# Nanobody mutations against a DUF1428 protein

The target is a DUF1428 domain-containing protein from a Gammaproteobacteria bacterium. Every structure and binding outcome here is computed rather than measured.

Target sequence: MNYIDCFIVPIPAARLDDYRDMAALARKVWLDHGALDYQEYLADDVPDGQVTSLPMSVRLEDGEIIGIGIVHYTSREHRDKVMQAVMADERMTQCMQPETLPFDGQRMIWGGFSPLTGIGD

Starting nanobody: QVQLVESGGGLVQAGGSLRLSCTASGRTDSIYEMAWFRQAPGKERDRVSAIFLAPGGTWYHDSVKGRFTISRDNAKNTVYLQMNSLKPEDTAVYYCAAKDLRRGPFSLDYAYWGQGTQVTVSS

The two are predicted to dock like this:
């Protein structure tokens, strides 16, 4: 059905208000360029794990919380066009610099996913 | 893949100028930032300047602001670094690097690197 991007972010709790402002801007830019939806979520009940976990995937540090986001598109091709347009938008240029990011961009992870068909859709 | 090839390095007297070029080839349609780094002997590699997809989007390290100018020629897939008022402390190997959207936005990792071009500024 929909193609998605999924991302996981280690958010310093002390920077959550700054992160919220950035997320609101990012949501507006993605939607302006035609993303079908843009949603972000904060950890509520996320296990620490033993072999692996969401905290381990981003090497979560003391004082950080996990955020996740999902962006919906019509197809892989649509996603690629939206992503290029977002990255060319001057509203995004400033907030993508390491010195202004309210989180460690090196530990953020991101990927695109196609629908798993045939499960009762 | 993307290949980056630098040119334009050399020996120059202090106060002089050089223009570095970096030409990208291959699958360049997903590149959203190109940058120049430099590394002096025994030092870490530092970002000197960057150019972004957004119009007028450039960044400069404080040590080069007002002296260096980054620009691009999209028709040639080439980014330039005009280096004016060169100082001996600008002596380094200069590398071109690029970020790829296939690695995700906001990543600090540069996916592609050139082999480098030597800039030597004599006093």
């Amino acid at each position: 059905m929909n193609y998605i991007d999924c991302f996981i972010v280690p958010i310093p709790a002390a920077r959550l208000d700054d992160y919220r402002d950035m997320a609101a801007l990012a949501r507006k830019v993605w939607l302006d360029h035609g993303a079908l939806d843009y949603q972000e979520y904060l950890a509520d009940d996320v296990p620490d794990g033993q072999v692996t976990s969401l905290p381990m995937s981003v090497r979560l540090e003391d004082g950080e919380i996990i955020g996740i986001g999902i962006v919906h598109y019509t197809s892989r091709e649509h996603r690629d066009k939206v992503m290029q347009a977002v990255m060319a938008d001057e509203r995004m240029t400033q907030c993508m610099q390491p010195e202004t990011l309210p989180f460690d961009g090196q530990r953020m992870i991101w990927g695109g996913f196609s629908p798993l068909t045939g499960i009762g859709d | 893949q993307v290949q980056l090839v630098e040119s334009g390095g050399g020996l120059v007297q202090a106060g002089g100028s050089l223009r570095l070029s970096c030409t990208a080839s291959g699958r360049t349609d997903s590149i959203y930032e190109m940058a120049w780094f430099r590394q002096a002997p025994g030092k870490e590699r530092d970002r000197v300047s960057a150019i972004f997809l957004a119009p007028g989007g450039t960044w400069y390290h404080d040590s080069v602001k007002g002296r260096f100018t980054i620009s691009r020629d999209n028709a040639k897939n080439t980014v330039y670094l005009q280096m004016n008022s060169l100082k001996p402390e600008d002596t380094a190997v200069y590398y071109c690097a690029a970020k790829d959207l296939r690695r995700g936005p906001f990543s600090l990792d540069y996916a592609y690197w050139g082999q480098g071009t030597q800039v030597t500024v004599s006093s």

Numbering is sequential along each chain. Residues belong to the nanobody unless marked as the target's.

CDR3 sits against a hydrophobic patch. Phe106 contacts target Met22, Trp30, Met92, Met96, Met108 and Trp110, with Pro105 alongside and Leu108 on a neighbouring target loop. Tyr32 of CDR1 and residues 52–54 of CDR2 rest on target helices, while Trp59 and framework Arg47 hydrogen-bond to target Glu99 and Gln97, respectively. Each mutant is built from and compared with the incumbent, the best design so far.

## 1. Positions 52, 106 and 108

Phe52Leu, Phe106Leu and Leu108Tyr together are predicted to impair binding. They remove aromatic rings from target Thr93 and Gln97 and from the hydrophobic patch, while adding one beside target Gly105. No reliable pose emerges, so poorer packing is only an inference.

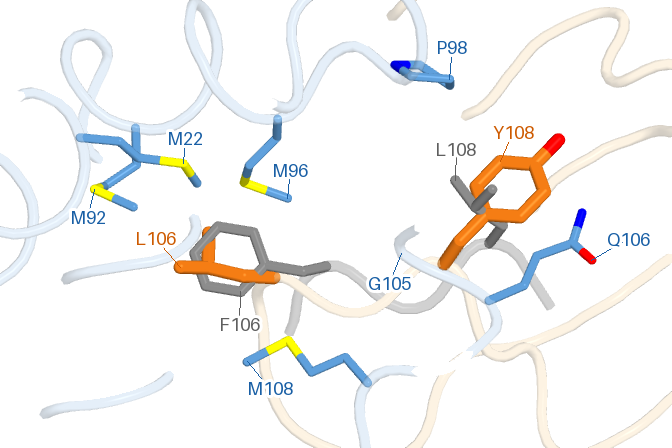
Phe106Leu and Leu108Tyr near target Met22, Met96 and Gly105, with old side chains gray, new ones orange and target residues blue. Only one of the repeated predictions is pictured each time, with dashes for its possible hydrogen bonds; only those that persist from model to model count as bonds in the text.

## 2. Positions 108 and 109

Leu108Ser and Asp109Ala in CDR3 are predicted to improve binding, and both carry forward. Leu108 lay against target Pro98, Gly105 and Gln106. Ser108 instead makes a backbone-to-backbone hydrogen bond with target Gly105 and also bonds to the backbone of target Gln106. Ala109 grazes target Gln106, where aspartate had no lasting contact. A small polar residue plausibly suits this accessible backbone, although removing the charge may also help.

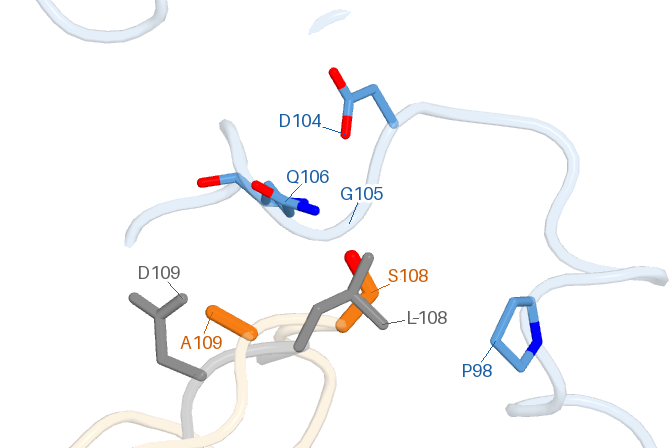
Leu108Ser and Asp109Ala beside target Pro98, Gly105 and Gln106.

## 3. Positions 57, 108 and 109

Gly57Leu in CDR2, with the reversions Ser108Leu and Ala109Asp, is predicted to impair binding. Gly57 had no stable contact, and the new pose is uncertain. Losing the serine's hydrogen bonds is a possible cause, consistent with mutant 2.

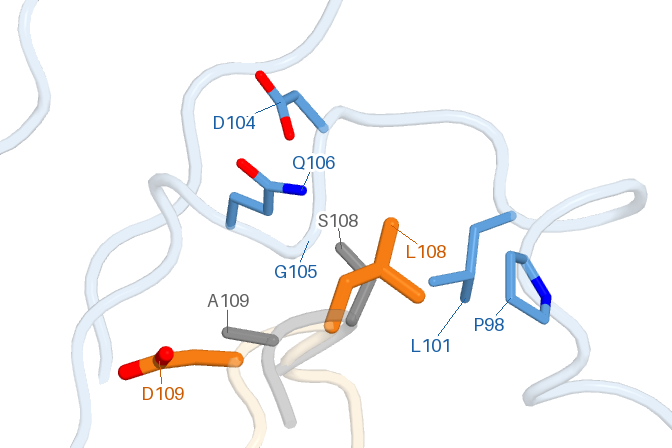
Ser108Leu and Ala109Asp beside target Pro98, Gly105 and Gln106.

## 4. Positions 32, 54 and 105

Tyr32Leu, Ala54Lys and Pro105Ala are predicted to impair binding greatly. Tyr32 touched target Met87, Ala54 touched target Glu90, and Pro105 met target Met83, Met87 and Trp110. Lysine could in principle pair with the glutamate, but no dependable pose supports this. Losing proline's rigid ring may loosen CDR3.

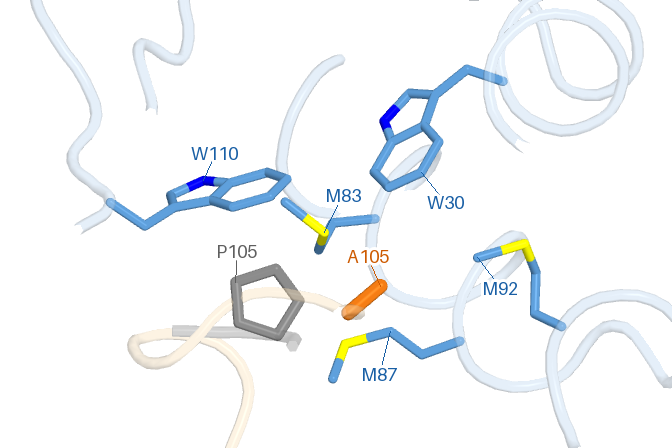
Pro105Ala near target Met83, Met87 and Trp110.

## 5. Positions 53 and 55

With Leu53Tyr and Pro55Leu in CDR2, predicted binding is severely impaired. Leu53 rested on target Met87 and Ala88, and Pro55 brushed the latter. The larger replacements may crowd this helix, though they cannot be placed with confidence.

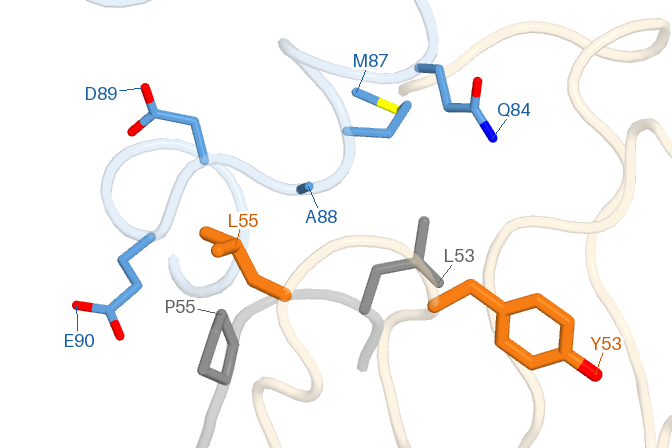
Leu53Tyr and Pro55Leu near target Met87 and Ala88.

## 6. Positions 53 and 54

Leu53Trp and Ala54Val are predicted to impair binding sharply. Both add bulk where CDR2 met target Met87, Ala88 and Glu90. The pose is unresolved, but crowding would fit both this mutant and the previous one.

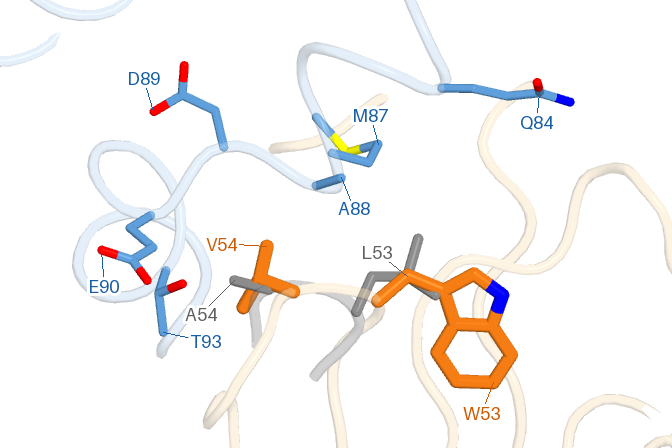
Leu53Trp and Ala54Val near target Met87, Ala88 and Glu90.

## 7. Positions 105 and 106

The pair Pro105Ile and Phe106Leu is predicted to impair binding. The original rings shared target Trp110 amid the patch's methionines, and their replacements yield no trustworthy pose. Since both remain nonpolar, shape or backbone constraint probably matters beyond hydrophobicity.

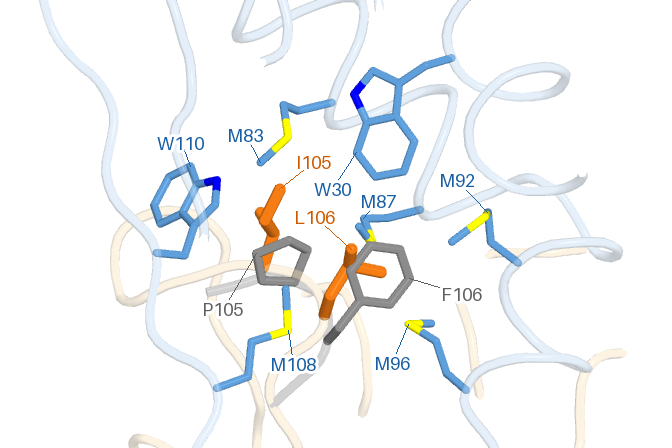
Pro105Ile and Phe106Leu near target Trp30, Met87 and Trp110.

## 8. Positions 53, 105 and 106

Combining Leu53His, Pro105Met and Phe106Val is predicted to impair binding greatly. The hydrophobic patch again loses both rings, and a more polar residue replaces the leucine on target Met87 and Ala88. The new contacts are uncertain and the effects inseparable.

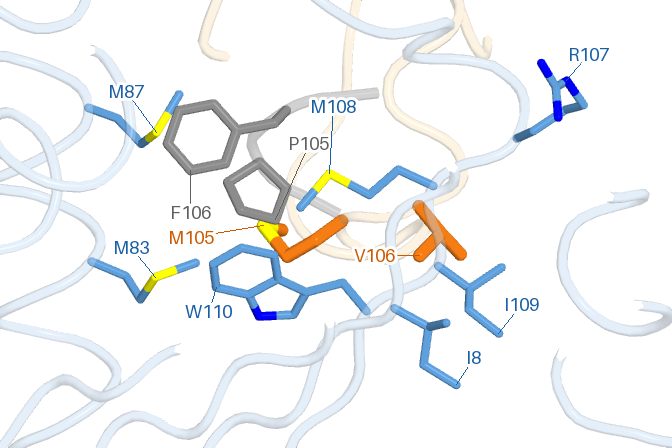
Pro105Met and Phe106Val, overlaid on the incumbent's pose, near target Met83, Met108 and Trp110.

## 9. Positions 55, 57 and 99

Pro55Thr, Gly57Leu and Lys99Leu are predicted to improve binding, giving a new incumbent. Where proline only brushed target Ala88, Thr55 contacts target Ala88, Glu90 and Thr93, hydrogen-bonding to the last. Leu57 reaches target Thr93 and Gln94, which glycine did not. These gains may outweigh the loss of Leu53's contacts and of Pro105's contact with target Met87. CDR3 position 99 has no persistent contact before or after, so its role is unexplained.

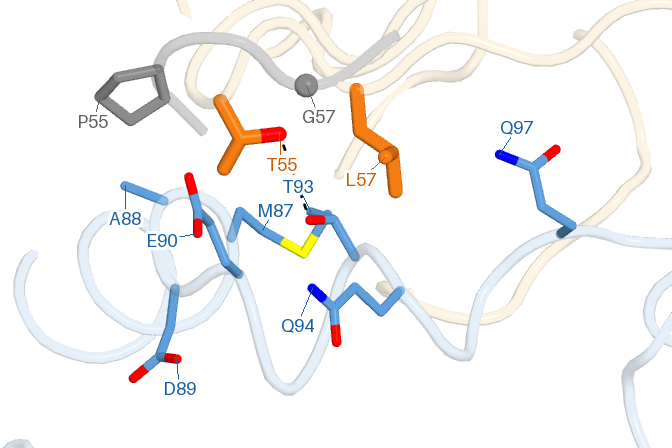
Pro55Thr and Gly57Leu beside target Ala88, Glu90, Thr93 and Gln94.

## 10. Positions 55, 105 and 107

Thr55Ile, Pro105Val and Ser107Ala are predicted to impair binding severely. Isoleucine lacks a hydroxyl to offer target Thr93, and valine replaces the ring on target Trp30, Met83 and Trp110. Ser107 only skimmed target Gly105. Without a credible pose, the cause stays open.

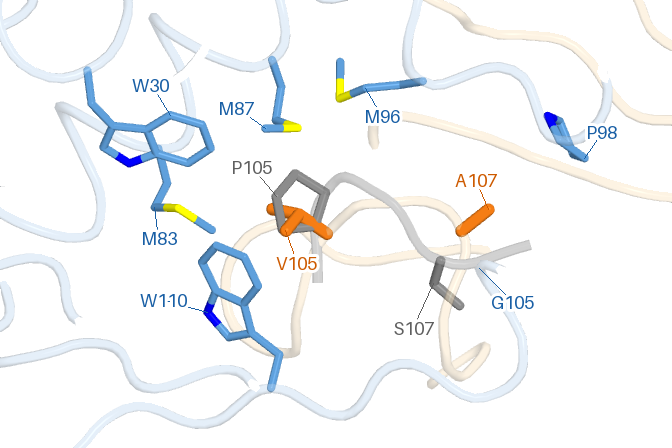
Pro105Val and Ser107Ala near target Trp30, Gly105 and Trp110.

## 11. Positions 32, 57 and 103

With Tyr32Pro, Leu57Val and Arg103Asn, binding is predicted to improve, and all three are kept. Val57 retains target Thr93 and Gln94 and adds target Glu90, suggesting that a compact branched side chain fits this helix. Pro32 keeps target Met87 but gives up target Met96, while Asn103 grazes target Trp110 as arginine did. Elsewhere, contact with target Pro98 passes from Ser108 to Trp59, and Arg47 loses a salt bridge to target Glu99. These mixed changes do not clearly explain the gain.

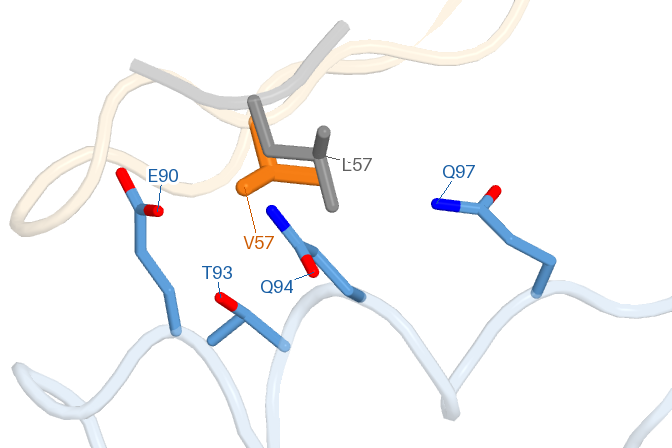
Leu57Val beside target Glu90, Thr93 and Gln94.

## 12. Positions 55, 104 and 107

Thr55Ile, Gly104Arg and Ser107Asp are predicted to impair binding greatly. The hydroxyl beside target Thr93 again disappears, and charges enter CDR3 sites that lightly touched target Trp110 and Gly105. Burying unpaired charges can be costly, but the pose is too uncertain to show whether that happens.

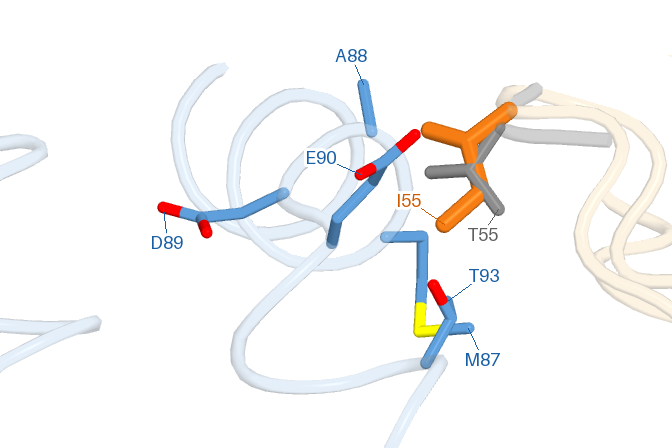
Thr55Ile, overlaid on the incumbent's pose, near target Ala88, Glu90 and Thr93.

## 13. Positions 52, 59 and 106

The mutant carrying Phe52Lys, Trp59Phe and Phe106Met has sharply impaired predicted binding. Lys52 hydrogen-bonds to the backbone of target Met96 but abandons target Met87 and Thr93. Phe59, lacking the indole NH, still touches target Glu99 but loses that hydrogen bond and the packing on target Gln97 and Pro98. Met106 gains target Cys95 while losing target Met96, Phe103 and Trp110. Thr55 also leaves target Glu90 and Thr93. The original aromatics appear to cover this surface better.

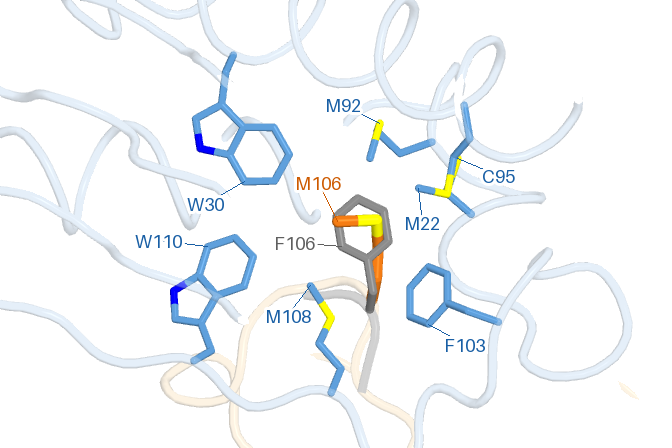
Phe106Met among target Met22, Trp30, Met92 and Cys95.

## 14. Positions 58 and 106

Thr58Ser and Phe106Ile are predicted to impair binding severely. Thr58 in CDR2 only brushed target Gln97, whereas Phe106 spanned the hydrophobic patch. The lost ring is the likelier cause, although it is not tested alone and no reliable pose results.

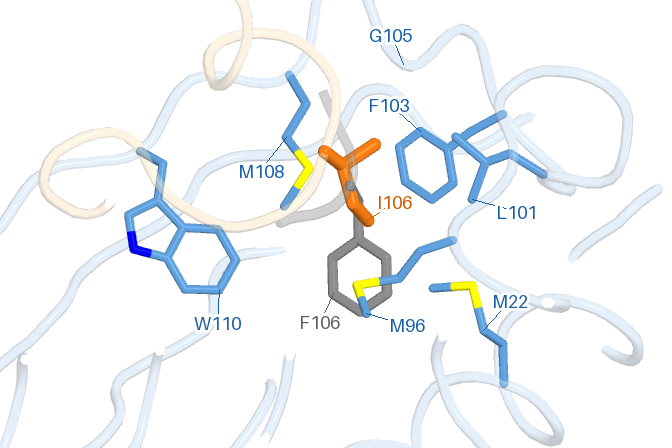
Phe106Ile near target Met22, Met96, Phe103 and Trp110.

## 15. Positions 57 and 104

Val57Tyr with Gly104Met is predicted to impair binding greatly. Tyr57 trades target Glu90 for target Gln97, and Met104 adds only glancing contacts with target Met83 and Met87. Despite some gains elsewhere, Thr55 loses its hydrogen bond to target Thr93, and Asp29 its backbone hydrogen bond to target Gln84. The added bulk may displace the binding loops.

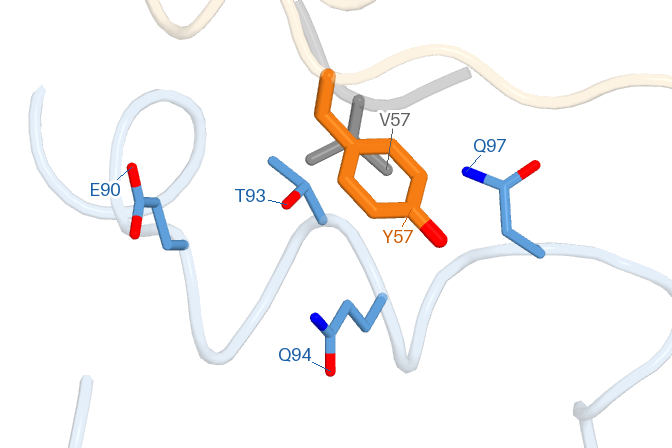
Val57Tyr beside target Glu90, Thr93, Gln94 and Gln97.

## 16. Positions 101 and 107

With Leu101Tyr and Ser107Ala in CDR3, predicted binding is heavily impaired. Tyr101 keeps target Met83 but exchanges target Met87 for the polar target Asp80 and Gln84. Ala107 remains marginal, skimming target Gly105 and Met108. Thr55 loses target Glu90 and Thr93, hydrogen bond included, suggesting that CDR3 mutations can unseat CDR2.

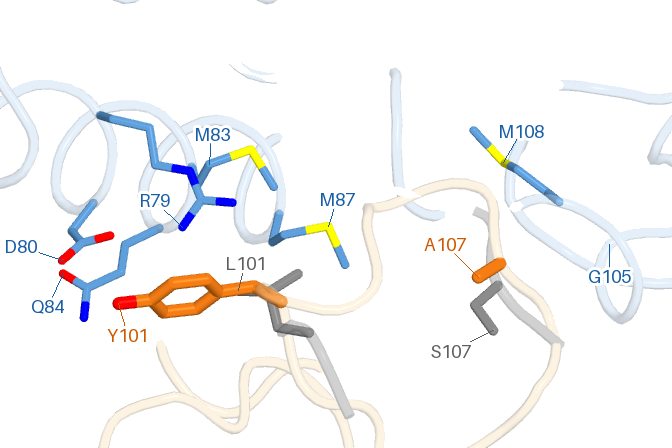
Leu101Tyr and Ser107Ala near target Asp80, Met83, Gln84 and Gly105.

## The final design and what the target wants

Mutant 11 is the overall best: QVQLVESGGGLVQAGGSLRLSCTASGRTDSIPEMAWFRQAPGKERDRVSAIFLATGVTWYHDSVKGRFTISRDNAKNTVYLQMNSLKPEDTAVYYCAALDLRNGPFSSAYAYWGQGTQVTVSS

Relative to the start, it carries Tyr32Pro, Pro55Thr, Gly57Val, Lys99Leu, Arg103Asn, Leu108Ser and Asp109Ala. Together these are predicted to improve binding greatly, with moderate confidence in the modelled interface.

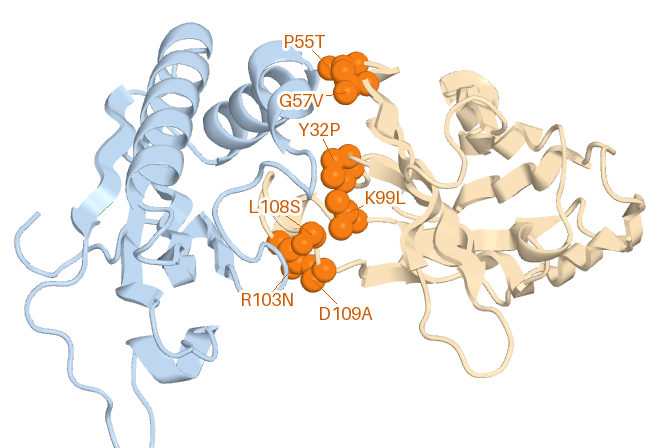
The final complex, with the target pale blue, the nanobody pale orange and side chains that differ from the start as orange spheres.

Because mutations come in groups, preferences at single positions are inferences. The predictions favor rigid Pro105 and aromatic Phe106 against the target's methionines and tryptophans, with nonpolar Phe52 and Leu101 on target Met87. Around this core they favor a hydrogen-bonding threonine at 55 and a modest aliphatic side chain at 57 against target Thr93, Trp59 along target Gln97 to Glu99, and small Ser108 and Ala109 beside target Gly105 and Gln106. They disfavor replacing the rings at 105 and 106, placing aromatics at 53, 57 or 101, enlarging 54 or 104, and combinations that separate Thr55 from target Thr93.